Target, thioredoxin from Eubacteriales: MKAMEINREQFEQMVNGEKAVLIDFWAPWCGYCRRLGPAYEKIAEEYNGGGLLTVGKVNIDEEKELAEKEKIEVIPTLVLYKNGTAVDSIVAPESKAMIEAFIEQALKK

Starting nanobody, numbered sequentially along the chain: QLQLVESGGGLVQAGGSMRLSCAASRNIIFLRAGWHRQAPGKQRELVAKIVGGRTDYADSVKGRFTISRDNTKNTVYLQMNSLKVEDTAVYYCAAYSAVERETYWGQGTQVTVSS

Co-folded model of the target and the binder:
């Protein structure tokens, strides 16, 4: 399953749910974001539809208030949420392997 | 270090069922886990894997085998139904940590399917 495109309402529902949530805060004008896209979608294919983690993305141009509330100052930024709380983040990971390691480490918190 | 110990193997008649267990020495819910098997004279092959709760299977076992895990017991299971003589092999539990960049293997458990 592809990464879910998420608006503010969906964000609030998902991060306050029972499953952990991984969010890529990105924008179409961002070169690093576009280069990360294929790796991020492979992560989404592996995790979405399972019981452990929901994988989505937020376009900060469409959700400016959400990005400000979540204190996103640099993109791409991946944030992992558990029980309504941001537990860890990583800026501009360069590979699928870096994203995998980030997920594994953040989920243990 | 992570230790994996398989159990539940043995002799079973074709058409029968068997459940393998893989006990882990620490919590592995967040790792990529799976079952591999190696028949005599053949290379070790992936049978089933579980990543983030999503399961995937080799074509030769799809519909007959089910991988699952019990998060409260640090245990991964392989339920094998409708067993065939061709399923005879040593079955290995494996777990991969992306943080440690290591694959951990169990010692293996023999499954023998008789006709």
């Amino acid at each position: 399953m592809k990464a879910m495109e998420i608006n503010r309402e969906q964000f609030e529902q998902m991060v306050n749910g029972e499953k952990a949530v991984l969010i890529d805060f990105w924008a179409p004008w961002c070169g690093y974001c576009r280069r990360l896209g294929p790796a991020y979608e492979k992560i989404a294919e592996e995790y979405n539809g399972g019981g452990l983690l929901t994988v989505g993305k937020v376009n900060i141009d469409e959700e400016k208030e959400l990005a400000e509330k979540e204190k996103i100052e640099v993109i791409p930024t991946l944030v992992l949420y558990k029980n309504g709380t941001a537990v860890d983040s990583i800026v501009a990971p360069e590979s699928k392997a870096m994203i995998e390691a980030f997920i594994e480490q953040a989920l243990k918190k | 270090q992570l230790q994996l110990v398989e159990s539940g193997g043995g002799l079973v008649q074709a058409g029968g069922s068997m459940r393998l267990s893989c006990a882990a020495s620490r919590n592995i819910i967040f790792l990529r886990a799976g079952w591999h098997r190696q028949a005599p004279g053949k290379q070790r092959e992936l049978v089933a894997k579980i990543v983030g709760g999503r399961t995937d299977y080799a074509d030769s076992v799809k519909g007959r085998f089910t991988i699952s895990r019990d998060n409260t017991k640090n245990t991964v299971y392989l339920q094998m139904n409708s067993l065939k003589v061709e399923d005879t092999a040593v079955y290995y539990c494996a777990a991969y940590s992306a943080v440690e960049r290591e694959t951990y293997w169990g010692q293996g458990t023999q499954v023998t399917v008789s006709s």

All structures and binding outcomes described here were computed, and none was measured.

## Variant 1: Val51Gln + Ser97Tyr

Val51Gln + Ser97Tyr lowered predicted affinity relative to the starting nanobody, which remained the reference. Binder Val51 in CDR2 had rested against target Tyr47, and Ser97 in CDR3 had hydrogen-bonded to target Glu104. The variant could not be placed reliably on the target. Added polarity at a hydrophobic contact or a bulky ring in place of serine may have been responsible.

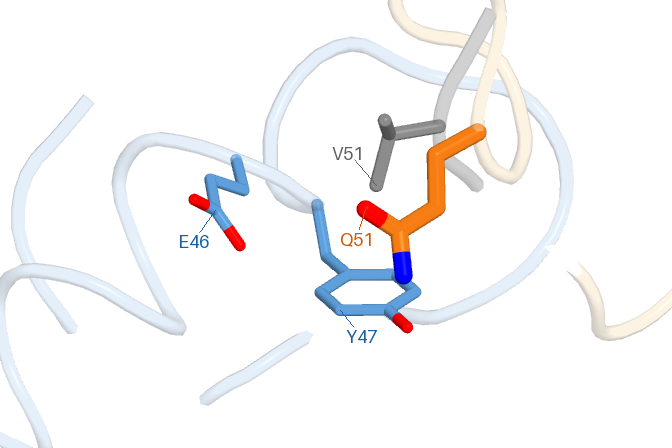
Val51Gln overlaid on the reference pose, with the old side chain in gray, the new one in orange and target Glu46 and Tyr47 in blue. Dashes in these pictures mark polar contacts in a single prediction; the text follows the consensus of the predictions, so the two can differ.

## Variant 2: Arg32His + Ser97Gln

The calculation disfavored Arg32His + Ser97Gln. In the reference, CDR1 residue Arg32 formed salt bridges with target Glu46 and Glu100, despite lying near the target's positive Lys96. Histidine is shorter and mostly neutral, so it probably could not replace those bridges, while glutamine may have been too long for serine's bond to target Glu104. No dependable binding geometry emerged to test either explanation.

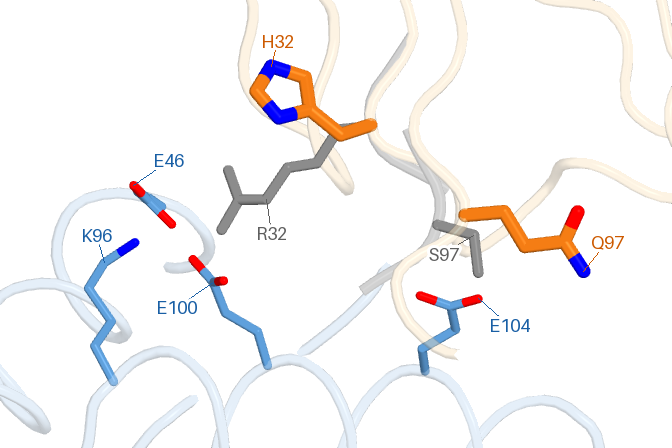
Arg32His + Ser97Gln overlaid on the reference pose beside target Glu46, Lys96, Glu100 and Glu104.

## Variant 3: Asn27Gln + Arg54Lys

Asn27Gln + Arg54Lys was predicted to improve binding greatly and became the reference. Binder Asn27 had lacked a consistent partner, whereas the longer Gln27 reached target Lys108. Binder Lys54 kept arginine's contact with target Glu46 and added a hydrogen bond to the backbone of target Glu45.

The nanobody also shifted. Its Phe30 left target Leu52, Leu107 and Lys108, while its Ile29 met target Leu107 and its Leu31 met target Tyr47 and Ile103. The gain could have come from either new side chain or from this rearranged hydrophobic packing.

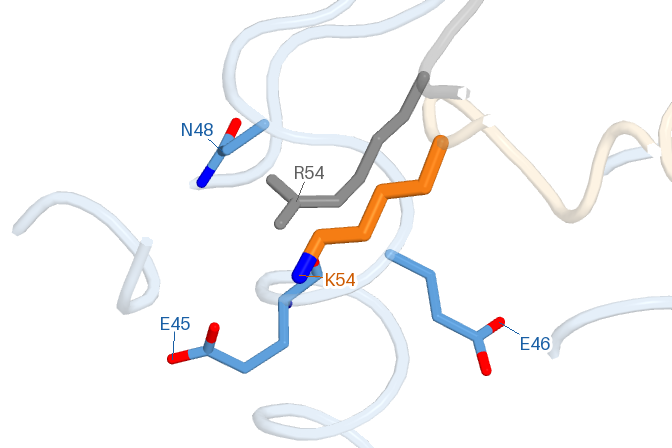
Arg54Lys with target Glu45, Glu46 and Asn48.

## Variant 4: Val51Ile + Ser97Glu + Val99Ile

Predicted affinity was lower with Val51Ile + Ser97Glu + Val99Ile. Binder Ile51 lay against target Glu46, as valine had. Binder Glu97 gained a salt bridge with target Lys108 but replaced serine's hydrogen bond to target Glu104 with a close pairing of negative charges. Binder Val99 had contacted target Ala101 and Glu104, whereas Ile99 touched target Gln105 and bonded to Glu104 through its own backbone. Binder Lys54 also lost its bond to target Glu45, and the losses together may have outweighed the new contacts.

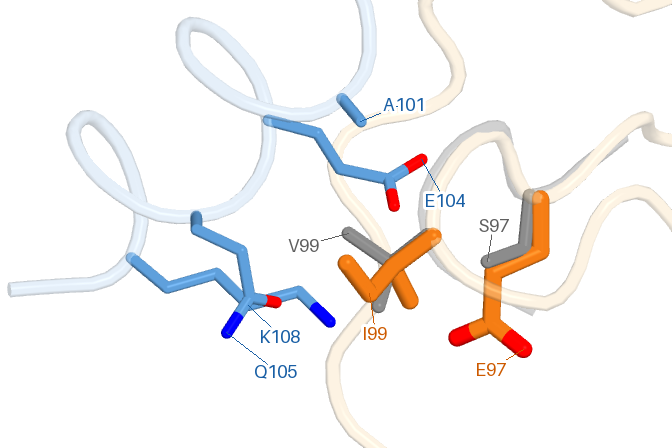
Val99Ile and Ser97Glu with target Ala101, Glu104, Gln105 and Lys108.

## Variant 5: Arg32Trp + Ser97Asn

Arg32Trp + Ser97Asn was strongly disfavored by the calculation, and no convincing complex was obtained. Bulky, uncharged tryptophan could not reproduce the salt bridges from binder Arg32 to target Glu46 and Glu100. As in variant 2, this suggested that the acidic pair needed a positive partner, although both variants also replaced the serine bonded to target Glu104.

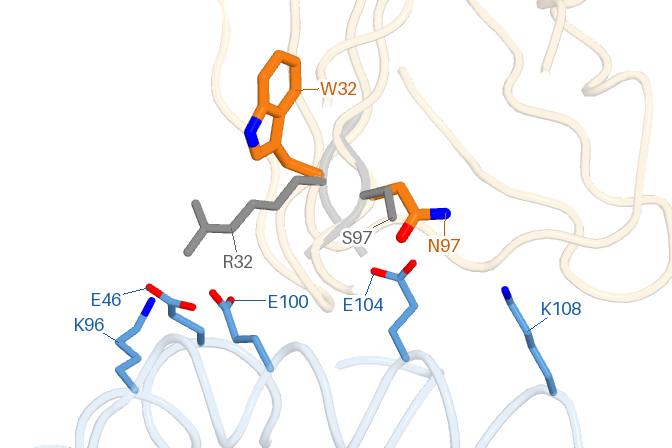
Arg32Trp + Ser97Asn superimposed on the reference pose near target Glu46, Lys96, Glu100, Glu104 and Lys108.

## Variant 6: Gln27Asn + Lys54Arg + Tyr96Trp

Gln27Asn + Lys54Arg + Tyr96Trp gave much lower predicted affinity. It reversed variant 3, removing the glutamine that met target Lys108 and the lysine that engaged target Glu45 and Glu46. It also enlarged binder residue 96, which had only grazed target Glu104. The variant's placement was uncertain. The result was consistent with the value of the earlier pair of edits, but tryptophan may have carried its own cost.

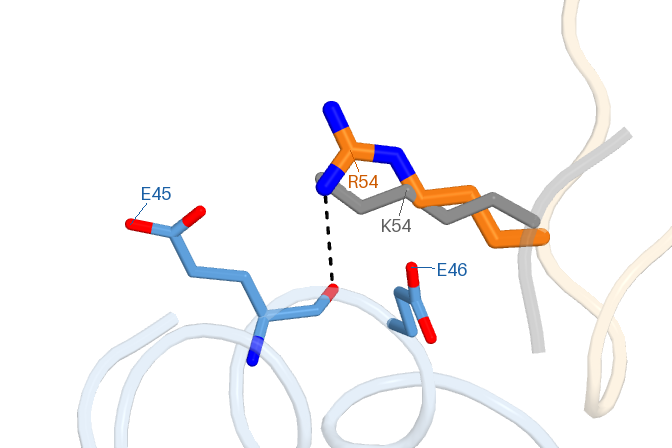
Lys54Arg with target Glu45 and Glu46.

## Variant 7: Val51Ile + Ser97Glu + Glu100Ser

The calculation favored Val51Ile + Ser97Glu + Glu100Ser, and all three edits entered the reference. Binder Ile51 retained the contact with target Glu46, while Glu97 gave up serine's hydrogen bond and sat near the like-charged target Glu104. Neither glutamate nor serine at binder position 100 contacted the target consistently. Nearby, binder Ala98 settled against target Glu104, and Val99 traded its packing against target Ala101 and Glu104 for contact with Gln105 and a bond from its own backbone to Glu104.

Variant 4 had shared the first two edits, so the difference lay in keeping Val99, introducing Ser100, or both. Removing one negative charge from CDR3 plausibly offset adding another beside an acidic helix.

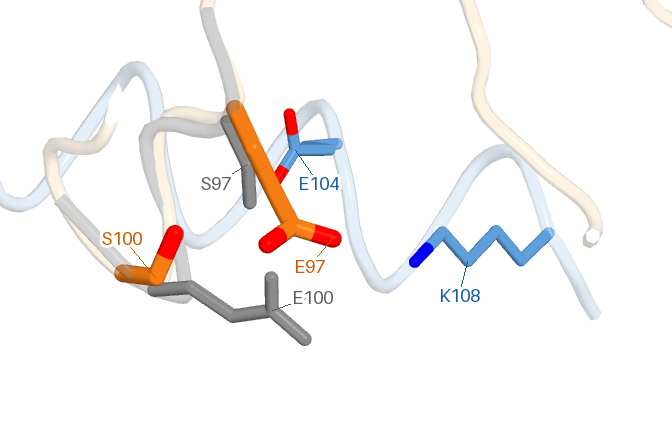
Ser97Glu and Glu100Ser with target Glu104 and Lys108.

## Variant 8: Gly52Ala + Lys54Arg

Gly52Ala + Lys54Arg was predicted to impair binding severely. Binder Gly52 had only brushed the target, whereas Ala52 contacted target Tyr47 and formed a backbone-to-backbone hydrogen bond with target Leu52. Binder Arg54 kept lysine's bond to the target's Glu45 backbone and added one to that of Asn48.

Elsewhere, binder Phe30 regained target Leu107 and Lys108, and Ile51 met target Tyr47, but Gln27 and Ile29 lost target Lys108 and Leu107, respectively. This partial return to the starting arrangement suggested that local gains came at the expense of overall fit.

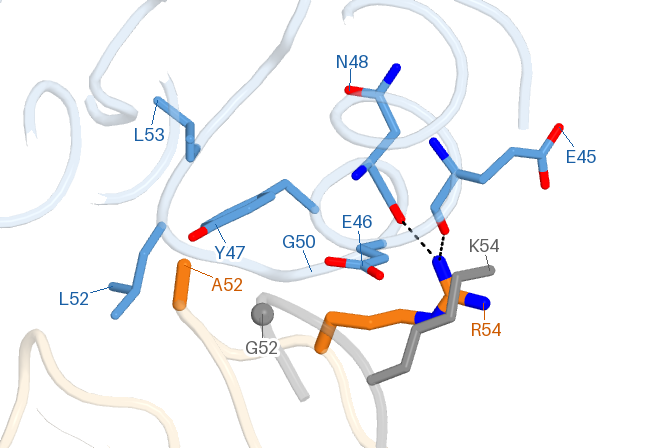
Lys54Arg and Gly52Ala with target residues including Glu45, Tyr47, Asn48 and Leu52.

## Variant 9: Arg26Tyr + Tyr96Phe

With Arg26Tyr + Tyr96Phe, predicted affinity fell. Replacing binder Arg26 removed a positive charge near target Lys108, but tyrosine found no lasting contact. Binder Phe96 skimmed target Glu104, just as tyrosine had. Binder Glu97 no longer lay close to that glutamate, while Arg32 lost its salt bridge to target Glu46. The lost bridge may have mattered more than relief from the two like-charge pairings.

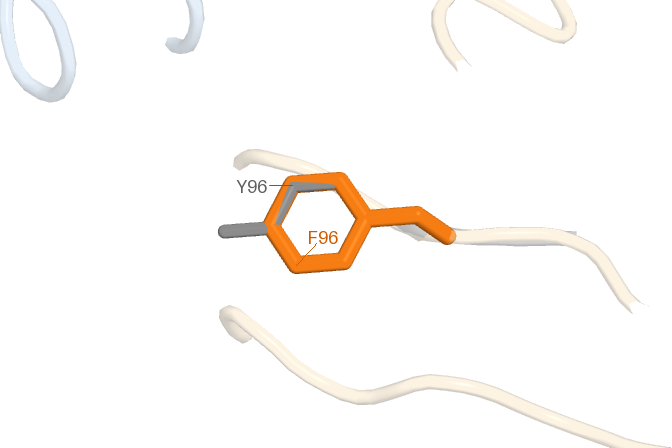
Tyr96Phe, with no target residue near enough to be drawn.

## Variant 10: Ile28Leu + Gly53Ser + Ala98Gly

The calculation heavily disfavored Ile28Leu + Gly53Ser + Ala98Gly and left its binding geometry unresolved. Binder Ile28 had been marginal to the interface, but Gly53 had made a backbone-to-backbone hydrogen bond with target Glu46, and Ala98 had nestled against target Glu100, Ala101 and Glu104. Serine may have restricted the CDR2 backbone, while glycine at 98 removed a packing methyl group and perhaps loosened CDR3.

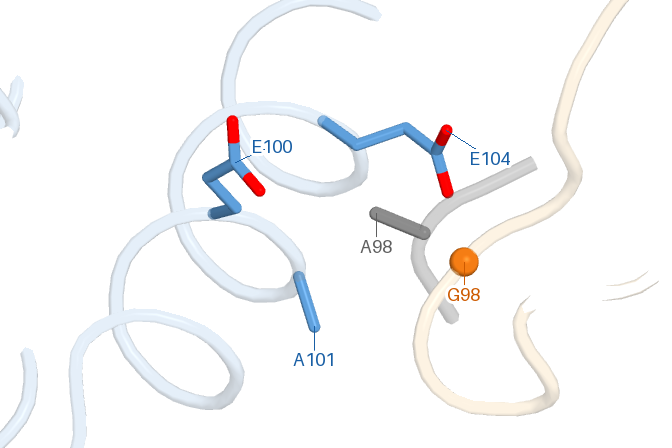
Ala98Gly overlaid on the reference pose beside target Glu100, Ala101 and Glu104.

## Variant 11: Gly52Ile + Ala98Val

Predicted affinity dropped sharply with Gly52Ile + Ala98Val. Binder Gly52 had lightly touched target Glu46, Tyr47 and Leu52, and Ala98 had sat close enough to bond to target Glu104 through its own backbone. Both edits put branched side chains where small residues approached the target. Crowding was a plausible cause, although no reliable complex was available to show it.

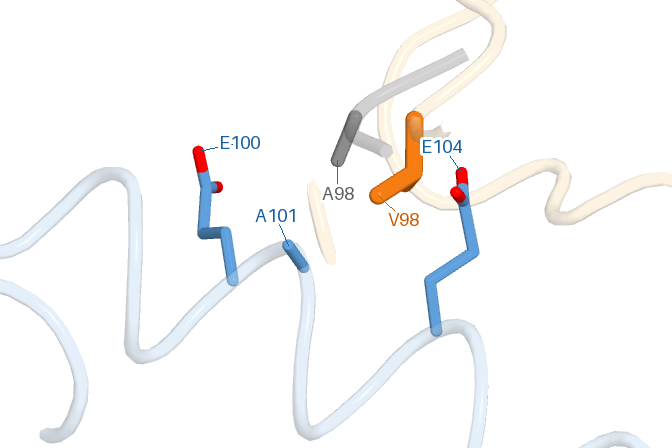
Ala98Val superimposed on the reference pose near target Glu100, Ala101 and Glu104.

## Variant 12: Gly53Gln + Lys54Tyr

Gly53Gln + Lys54Tyr greatly impaired predicted binding, and the nanobody had no well-defined placement. Its Gly53 and Lys54 had hydrogen-bonded to the target backbone at Glu46 and Glu45, respectively. Glutamine allows fewer backbone conformations than glycine, and tyrosine lacks lysine's flexible, positively charged tip, so either edit could have disrupted the attachment to this acidic segment.

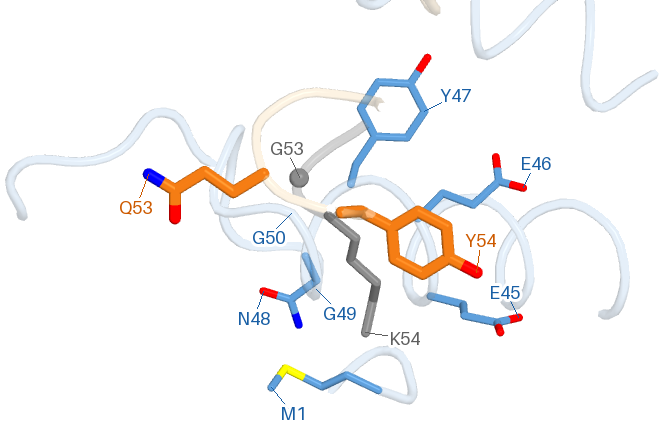
Lys54Tyr and Gly53Gln with target Met1 and Glu45 through Gly50.

## Variant 13: Ile28Phe + Val99Ile

Predicted affinity was higher with Ile28Phe + Val99Ile, which became the reference. Binder Ile99 kept valine's backbone bond to target Glu104 and its contact with target Gln105, and also reached target Ala101. Binder Ile28 had grazed target Lys108, whereas Phe28 had no persistent partner. Binder Gln27 gained a hydrogen bond to the backbone of that lysine, and Arg32 added packing against target Glu100.

Val99Ile had also appeared in the disfavored variant 4. Any benefit from it may therefore have depended on the surrounding loop, or Phe28 may have helped indirectly by adjusting CDR1.

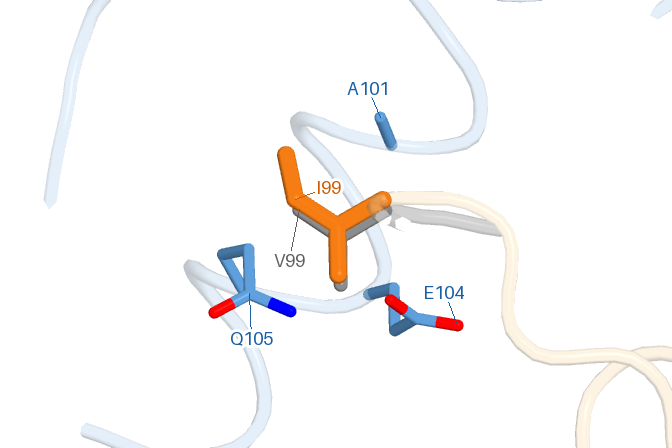
Val99Ile with target Ala101, Glu104 and Gln105.

## Variant 14: Ala98Lys + Arg101Tyr

A large loss of affinity was predicted for Ala98Lys + Arg101Tyr, which yielded no trustworthy complex. Binder Ala98 had fitted against target Glu100 and Ala101, while Arg101 had scarcely reached target Ala97. Lysine may have been too large despite the nearby acids, in line with a close fit around alanine. The loss of arginine's positive charge could also have contributed.

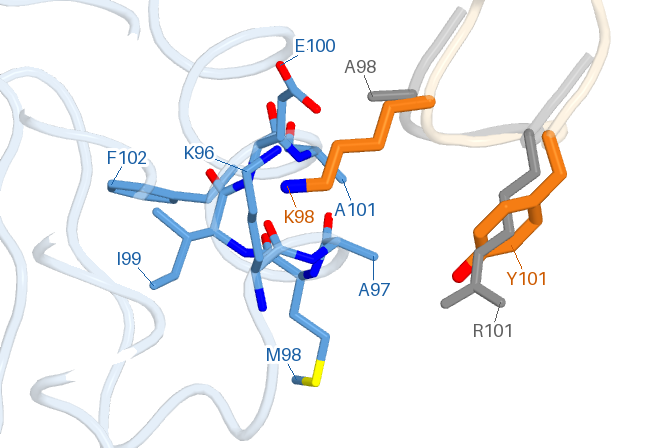
Ala98Lys + Arg101Tyr overlaid on the reference pose along target Lys96 through Phe102.

## Variant 15: Ile29Glu + Lys54Asn + Ile99Asn

Ile29Glu + Lys54Asn + Ile99Asn was strongly disfavored by the calculation. Binder residue 29 kept target Leu107 but lost Lys108. Binder Asn54 bonded to the target backbone at Glu46 instead of Glu45, and framework Arg69 lost contact with target Leu52. Binder Asn99 preserved isoleucine's contacts and added hydrogen bonds to target Glu104, Gln105 and the Ala101 backbone. These extra bonds may not have repaid the cost of stripping water from polar groups and making the binder more negative against an acidic surface.

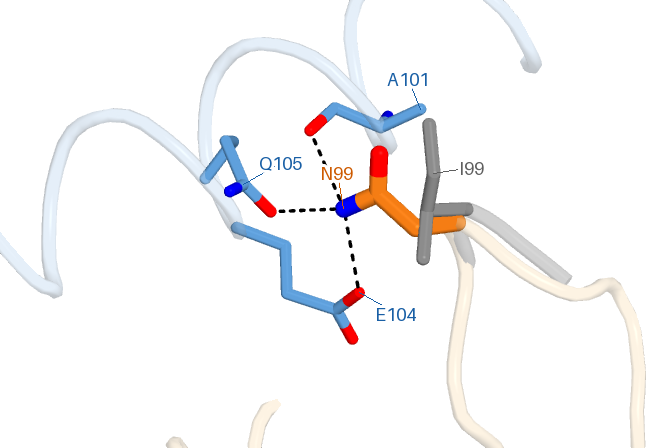
Ile99Asn with target Ala101, Glu104 and Gln105.

## Variant 16: Gly52Leu + Tyr96Trp

Predicted affinity was far lower for Gly52Leu + Tyr96Trp, and its orientation on the target was uncertain. Binder Gly52 had made only glancing contact with target Glu46 and Tyr47, as had Tyr96 with target Glu104. Every replacement of Gly52 had now accompanied a large loss, suggesting that a side chain there disturbed the fit. However, none was tested alone, and Tyr96Trp had also featured in variant 6.

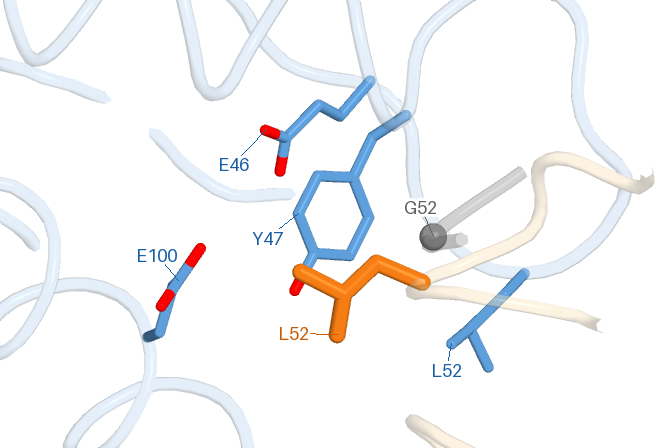
Gly52Leu with target Glu46, Tyr47, Leu52 and Glu100.

## Variant 17: Gln27Asn + Ile99Val

Gln27Asn + Ile99Val was predicted to impair binding and was not retained. Binder Asn27 lost glutamine's hydrogen bond to target Lys108 and hardly reached that residue. Binder Val99 held on to target Glu104 and Gln105 but lost Ala101, and Arg32 lost its packing against target Glu100. Each edit removed a single carbon, suggesting that reach mattered at one or both positions.

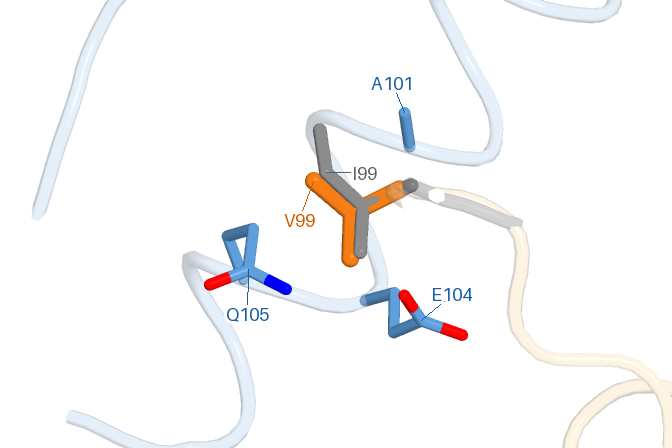
Ile99Val with target Ala101, Glu104 and Gln105.

## Final design and target preferences

Variant 13 was the best design, with a confidently modelled interface and much higher predicted affinity than the start. It carried Asn27Gln + Ile28Phe + Val51Ile + Arg54Lys + Ser97Glu + Val99Ile + Glu100Ser.

Final sequence: QLQLVESGGGLVQAGGSMRLSCAASRQFIFLRAGWHRQAPGKQRELVAKIIGGKTDYADSVKGRFTISRDNTKNTVYLQMNSLKVEDTAVYYCAAYEAISRETYWGQGTQVTVSS

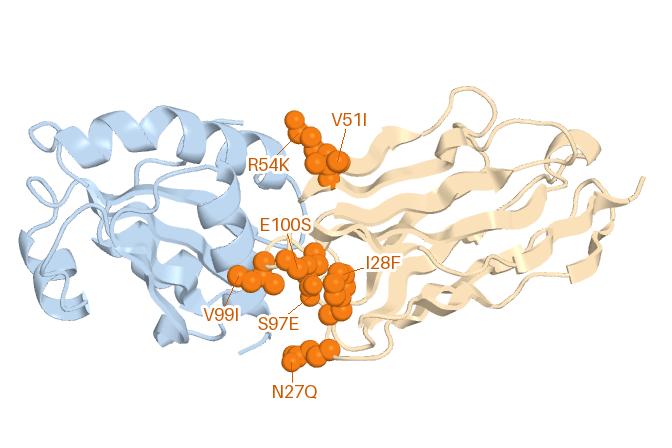
The final complex, with the target in pale blue, the binder in pale orange and side chains that differ from the start as orange spheres.

Because edits were always combined, preferences at single positions remained inferences. Along the target's C-terminal helix, the predictions favored a long polar Gln27 reaching target Lys108, hydrophobic Ile29 and Leu31 against target Leu107 and Ile103, and a small Ala98 followed by an aliphatic Ile99, both bonding through their backbones to target Glu104. Binder Arg32 supplied a long, positive side chain between target Glu46 and Glu100. In CDR2, the predictions favored an aliphatic residue at 51, glycines at 52 and 53, and lysine at 54 beside target Glu45 and Glu46.

They disfavored combinations that replaced binder Arg32, Lys54 or Ala98, gave either glycine a side chain, or made positions 29 and 99 polar. Binder Glu97 was carried forward only alongside removal of the binder's own Glu100. Overall, the predictions favored close fit and balanced charge over additional hydrogen bonds.